The target is a putative signal-transduction protein from Rhodococcus rhodochrous with cAMP-binding and CBS domains. The sequence used here may cover just one domain.

Target sequence: MSRACEIMHAKATCIDEHDTLRTAAQKMRQSGIQALPVCDDNGYLRGVITDRDIVINGIAAQLDPATTTVGELTDDRPVCIQADAEVEDALIVMQAHKIRHLPVVDDRRVVGIISEADLAHHLPKHMFLDFMKTMSLRQTLLE

The binder is a 113-residue nanobody, starting from this sequence: QVQLQESGGGLVQPGGSLRLSCAASGTDLEYNVVGWYRQAPGKERELVASILDESSIHYAESVEGRFTISRDNVKNTLYLQMNSLKPEDTAMYYCRDVEELSWGQGTQVTVSS

Co-folded model of the target and the binder:
Amino acid sequence: MSRACEIMHAKATCIDEHDTLRTAAQKMRQSGIQALPVCDDNGYLRGVITDRDIVINGIAAQLDPATTTVGELTDDRPVCIQADAEVEDALIVMQAHKIRHLPVVDDRRVVGIISEADLAHHLPKHMFLDFMKTMSLRQTLLE
Amino acid sequence: QVQLQESGGGLVQPGGSLRLSCAASGTDLEYNVVGWYRQAPGKERELVASILDESSIHYAESVEGRFTISRDNVKNTLYLQMNSLKPEDTAMYYCRDVEELSWGQGTQVTVSS
Repeated sequence: MSRACEIMHAKATCIDEHDTLRTAAQKMRQSGIQALPVCDDNGYLRGVITDRDIVINGIAAQLDPATTTVGELTDDRPVCIQADAEVEDALIVMQAHKIRHLPVVDDRRVVGIISEADLAHHLPKHMFLDFMKTMSLRQTLLE
Repeated sequence: QVQLQESGGGLVQPGGSLRLSCAASGTDLEYNVVGWYRQAPGKERELVASILDESSIHYAESVEGRFTISRDNVKNTLYLQMNSLKPEDTAMYYCRDVEELSWGQGTQVTVSS
């Protein structure tokens, strides 16, 4: 089975925690991606910001995307995985934490991000369906 | 530096029980996905059970109903209670902090008549 660094989107660069939600949304649009790793002033992983976070926690909360920073919406406890971890480990972590985007790091610095699409392309179908079933249970509770 | 030390393995008859322990230092097991893996001779290492919290516990199908994973956050120790042991459970068992990529040294479990 492949390693995290072999399936990730390797060109995902950090967005600065001081950048605005608008800037984050523009980067997501330009790159066709749904999530960005967020970095602190030292360049280390701070967390993840998703398009859903911007809509639900930003816009729906009536925050101004032109002035609200990514750091204001980012949880302080980042969940990530090492680049040399096996893909099965990424699956375990994403299922346990119920997250759909997992930053991949090397020595605390971001080297990429794993999405559901990456899992769908690289996991055996049975494993991916089990992952989606777990994540879908979370979605059902929200309805 | 994360250190994990397994204990509690041994030789047991089919149908018997063992309790594995994993003492951790350098990390708080409470906040990370942690679990037990095993590797039988000639086979790949496989996940046996994992835990993040009470709402996020997973078991391999082959051990569900027989094994119970738990954690003592005060002692920073992970446990695996193994009941109704079968010869197929014979393996080296490893404690792991999946989020820190840390492994223990392993403890041997042998189930034989």

The site centers on a helical stretch of the target (D89, I92, V93, A96 and H97), beside a loop running from R77 to A85. Residues are numbered sequentially along each chain, rather than by an antibody scheme, and all substitutions are in the binder. Every structure and binding effect described here is computed, not measured.

## Y31->W and L52->F

Do Y31->W and L52->F compromise recognition of the target? Yes, predicted recognition suffers. In CDR1, W31 rests against the target's R77 as tyrosine did, and in CDR2, F52 still covers the target's A96 and H97. However, the binder's S56 loses its hydrogen bond to the A96 backbone. The larger rings find no new partners, and the extra bulk may nudge CDR2 out of place.

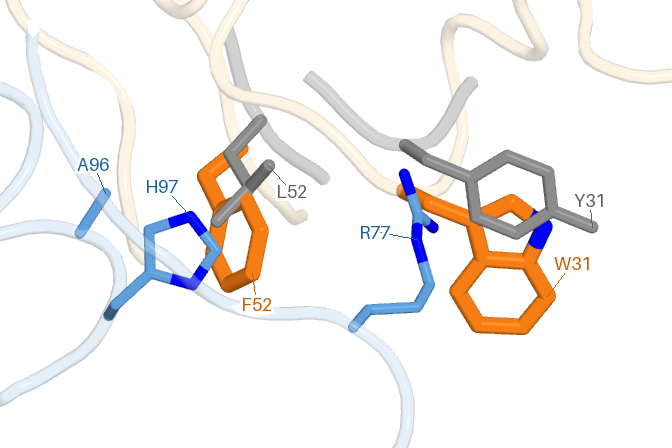
L52->F and Y31->W near R77, A96 and H97, with old side chains in gray, new ones in orange and target residues in blue. Here and below, any dashes link polar atoms that lie close in one sampled model; some don't hold up in repeat predictions, and the text doesn't count them.

## L52->T and S55->D

Are L52->T and S55->D harmful or helpful to the complex? Very harmful, by prediction. Before the change, L52 lies against the target's A96 and H97, while S55 grazes the target's K98. The variant has no reliable modelled pose, so its contacts are unknown. Shorter, more polar threonine may cover the helix poorly, but the new charge could also be responsible.

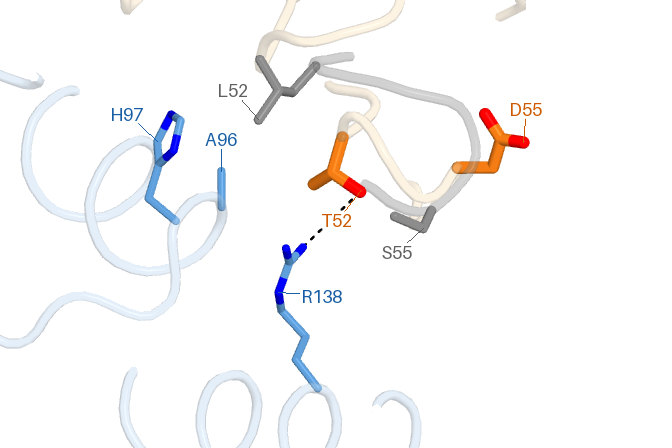
L52->T and S55->D, shown with the target's A96, H97 and R138.

## D28->E and V98->I

Would the variant with D28->E and V98->I bind less well than the running best? No, it is predicted to bind better. In CDR3, valine touches the target's D89, and isoleucine's extra carbon extends that reach to I92. Position 28 in CDR1 has no stable contact either way. Better hydrophobic packing is a plausible explanation, though the two substitutions are not separated. Both carry forward.

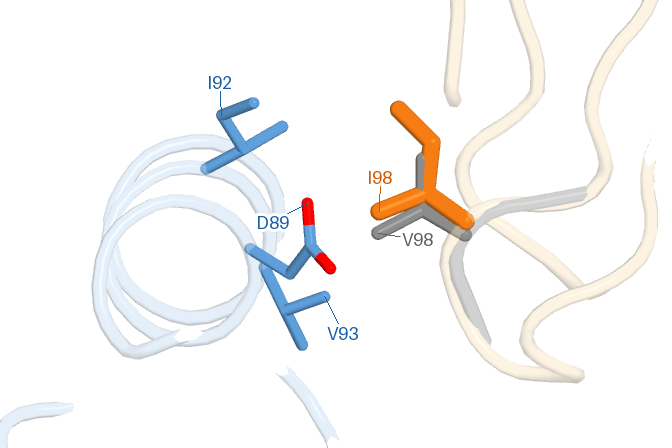
V98->I beside the target's D89, I92 and V93.

## V33->I and I98->Y

Where does the variant with V33->I and I98->Y land relative to the running best? Far below it in predicted binding. V33 in CDR1 normally meets the target's A96, and I98 meets D89 and I92. With both enlarged, no convincing pose emerges. Crowding against the helix is one possible cause.

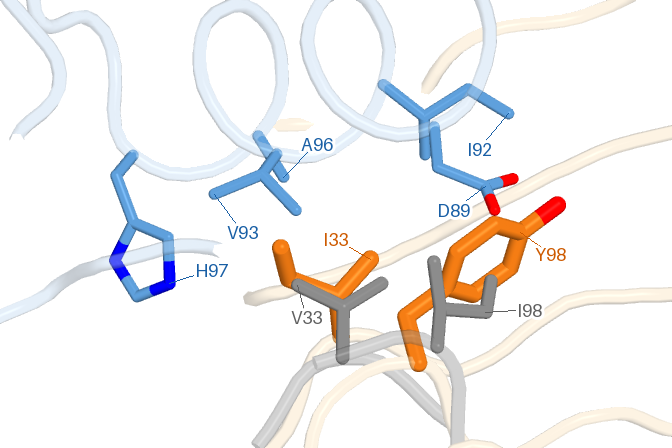
V33->I and I98->Y with the target's D89, I92, V93, A96 and H97.

## S56->N and E99->N

Do S56->N and E99->N compromise recognition? Yes, it is computed to weaken. In CDR2, N56 bonds to the target's K98 in place of serine's hydrogen bond to the A96 backbone. In CDR3, N99 stays against the target's V93 but lacks glutamate's hydrogen bond to H97, perhaps because it is shorter. The new polar link apparently does not make up for those lost.

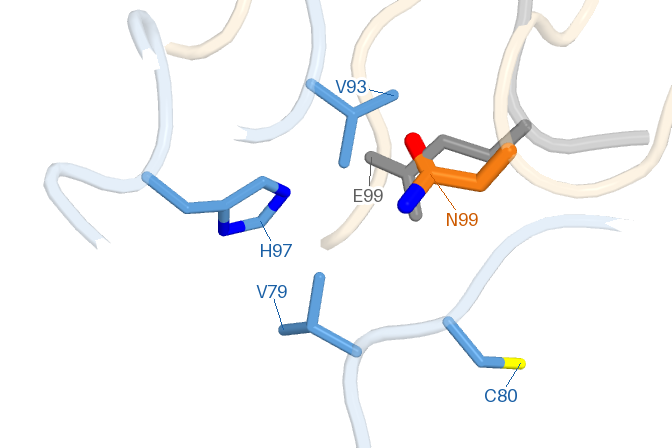
E99->N near the target's V79, C80, V93 and H97.

## R96->Y and I98->V

Are R96->Y and I98->V harmful or helpful? The prediction is strongly harmful. R96 in CDR3 forms a salt bridge with the target's D89, whereas tyrosine offers a neutral hydrogen bond. The framework's Y37 also gains a hydrogen bond to D89, while V98 gives up the target's I92. Losing charge pairing and packing together may be costly, or tyrosine may simply fit poorly.

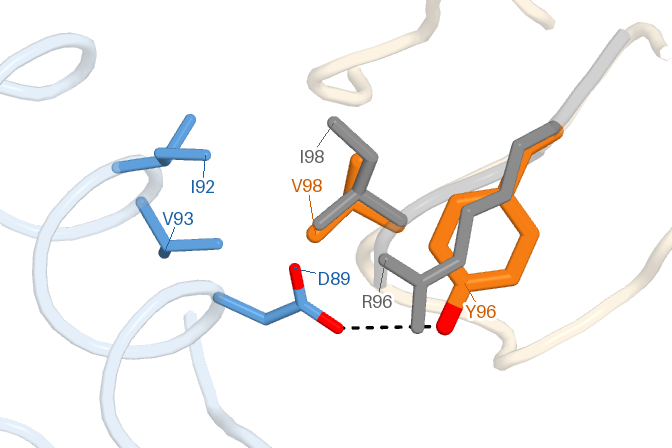
I98->V and R96->Y facing the target's D89, I92 and V93.

## Y31->I and R96->G

Would the variant with Y31->I and R96->G bind less well than the running best? Yes, weaker binding is expected. I31 still touches the target's R77, but glycine has no side chain to offer D89, and the binder's V33 leaves the target's A96. New contacts appear, from the binder's Y37 to D89, L47 to I92 and the S55 backbone to R138. These suggest a shifted fit that does not repay the losses.

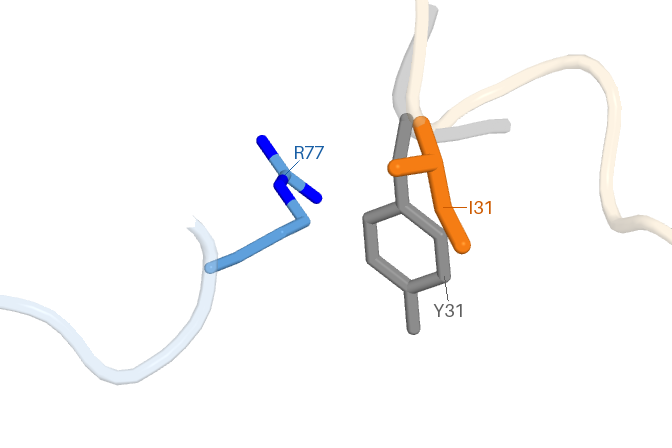
Y31->I next to the target's R77.

## I98->V and L101->N

Where does the variant with I98->V and L101->N land? About level with the running best in predicted binding. V98 keeps the target's D89 but loses I92. In CDR3, L101 lies against the target's Q82 and A85, whereas asparagine only brushes D84. The thinner contacts don't explain the even result, and the running best stays unchanged.

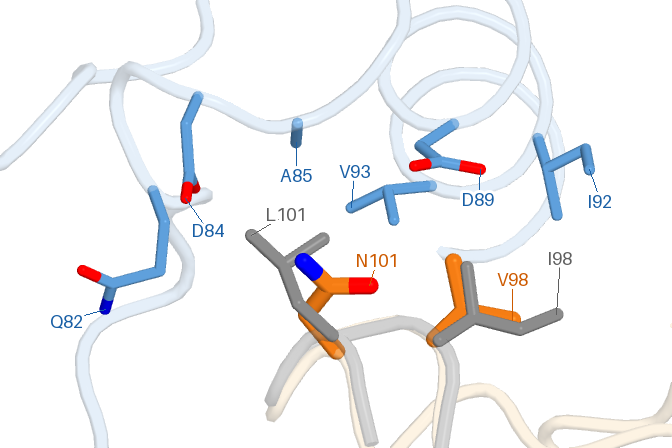
I98->V and L101->N with the target's Q82, D84, A85, D89, I92 and V93.

## L52->I and L101->I

Do L52->I and L101->I compromise recognition? Yes, severely, according to the prediction. The leucines sit against the target's A96 and H97 and its Q82 and A85, respectively, but the variant cannot be placed with confidence. Isoleucine is the same size as leucine and branches closer to the backbone, so shape may matter at either position.

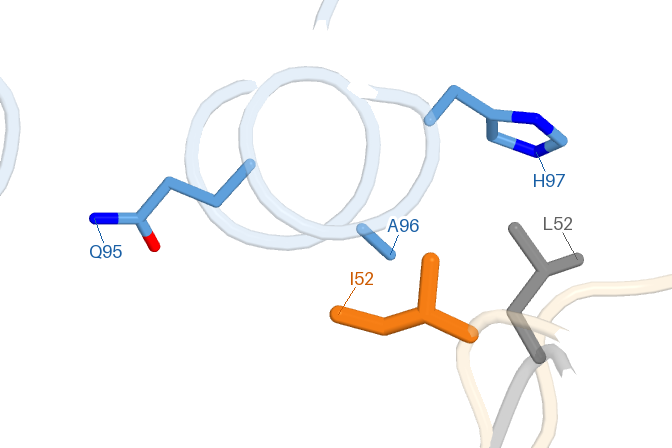
L52->I, with the variant laid onto the earlier design's pose, near the target's Q95, A96 and H97.

## L52->K and R96->H

Are L52->K and R96->H harmful or helpful? Markedly harmful to the modelled complex. K52 retains the target's A96 and H97, and the binder's H96 replaces the salt bridge to D89 with a hydrogen bond. The binder's Y37 gains D89 and its L47 gains I92. The contacts alone don't account for so large a drop, though lysine's charge may be unwelcome where leucine packed.

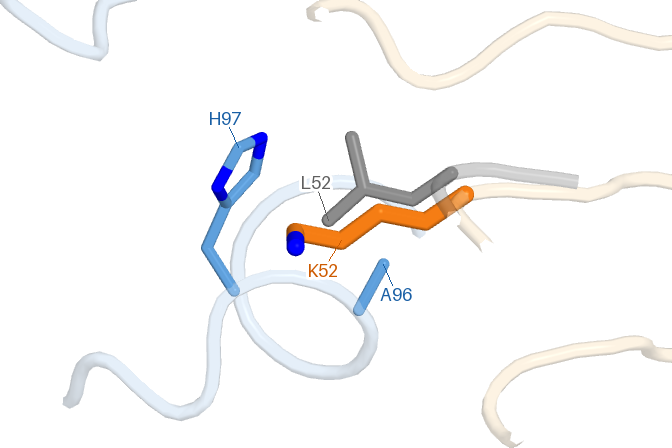
L52->K against the target's A96 and H97.

## Y31->Q and L52->H

Would the variant with Y31->Q and L52->H bind less well than the running best? Yes, it is predicted to bind much less well. Both residues keep their packing and add hydrogen bonds, Q31 to the target's R77 and H52 to its A96 backbone. The contacts therefore don't explain the result. Polar groups must shed water to bind, and these bonds may not cover that cost.

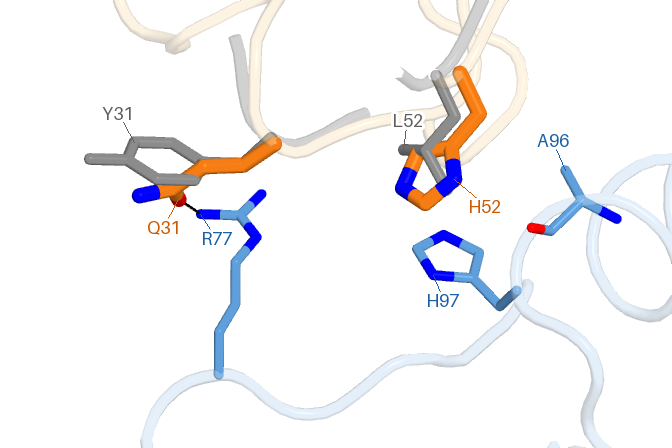
L52->H and Y31->Q with the target's R77, A96 and H97.

## E100->L and L101->N

Where does the variant with E100->L and L101->N land? Above the running best, by prediction. In CDR3, E100 has no stable target contact, and leucine lightly touches the target's Q82. N101 trades leucine's packing on Q82 and A85 for glancing contact with Q82 and D84. Such light contacts explain little, but removing a negative charge near the target's acidic D84 and D89 may help. Both substitutions carry forward.

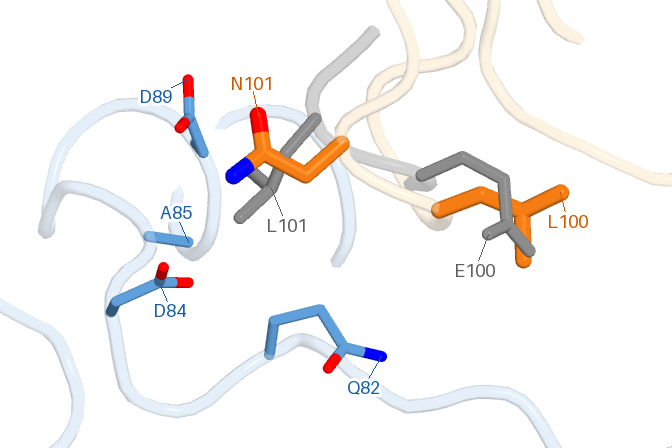
L101->N and E100->L near the target's Q82, D84, A85 and D89.

## N32->H and R96->H

Do N32->H and R96->H compromise recognition? No, predicted recognition improves, and both carry forward. Position 32 in CDR1 makes no lasting contact before or after. The binder's H96 swaps the salt bridge to the target's D89 for a hydrogen bond, Y37 bonds to D89 as well, and N101 settles against the target's A85.

The salt bridge thus appears dispensable. This also casts suspicion on lysine in the earlier pairing of R96->H with L52->K, although the surrounding sequence differs.

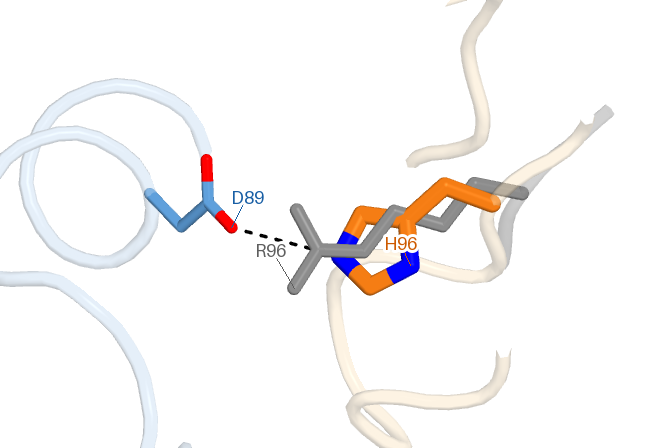
R96->H beside the target's D89.

## L52->I and L100->F

Are L52->I and L100->F harmful or helpful? They are computed to be very harmful. I52 keeps the target's A96 and H97, and F100 skims Q82 much as leucine did. Elsewhere, the binder's V33 loses the target's V93, and S56 loses both its packing and its hydrogen bond at A96. Altered branching at 52 may displace these neighbors, though phenylalanine could contribute.

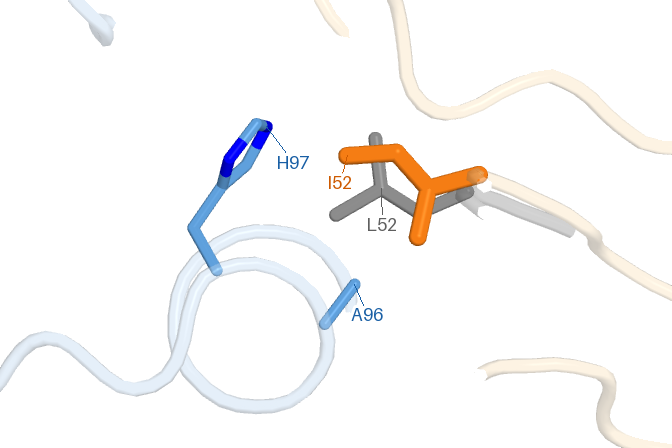
L52->I at the target's A96 and H97.

## I98->R and N101->Y

Would the variant with I98->R and N101->Y bind less well than the running best? Yes, far less well, by prediction. In the running best, I98 lies against the target's D89 and V93, while N101 contacts Q82 and A85 and hydrogen-bonds to D84. The variant yields no trustworthy pose. Arginine might seem a natural partner for D89, but either large side chain could disrupt the fit.

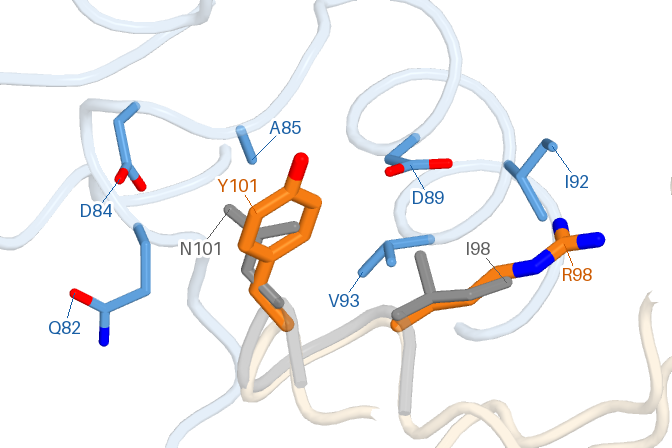
N101->Y and I98->R with the target's Q82, D84, A85, D89, I92 and V93.

## What the target wants

The best design overall carries D28->E, N32->H, R96->H, V98->I, E100->L and L101->N. It is predicted to bind far better than the start, with a confidently modelled interface.

Final sequence: QVQLQESGGGLVQPGGSLRLSCAASGTELEYHVVGWYRQAPGKERELVASILDESSIHYAESVEGRFTISRDNVKNTLYLQMNSLKPEDTAMYYCHDIELNSWGQGTQVTVSS

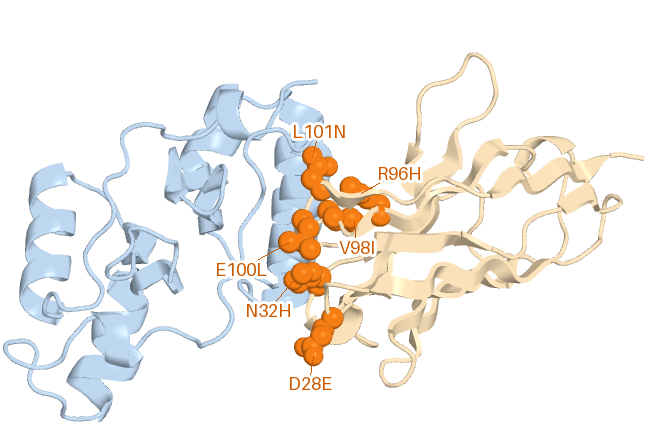
The final complex, with the target in pale blue, the binder in pale orange and side chains that differ from the start as orange spheres.

The predictions favor compact hydrophobic side chains along the target's helix: the binder's V33 on V93 and A96, L47 on I92, L52 on A96 and H97, and I98 on D89 and V93. Leucine at 52 looks especially worth keeping. Every variant replacing it fares worse, although each also carries another substitution.

Around that core, they favor well-placed polar partners. The binder's Y37 and H96 hydrogen-bond to the target's D89, S56 to the A96 backbone, E99 to H97 and N101 to D84. The target's R77 is met by Y31 and, in the final model, by a salt bridge from E28. H32 and L100 arrive in improving pairs, but their own contributions are unclear.

The predictions argue against large residues at binder position 98, against replacing S56 and E99 together, and against giving up the hydrophobic fit of Y31 and L52 for extra hydrogen bonds.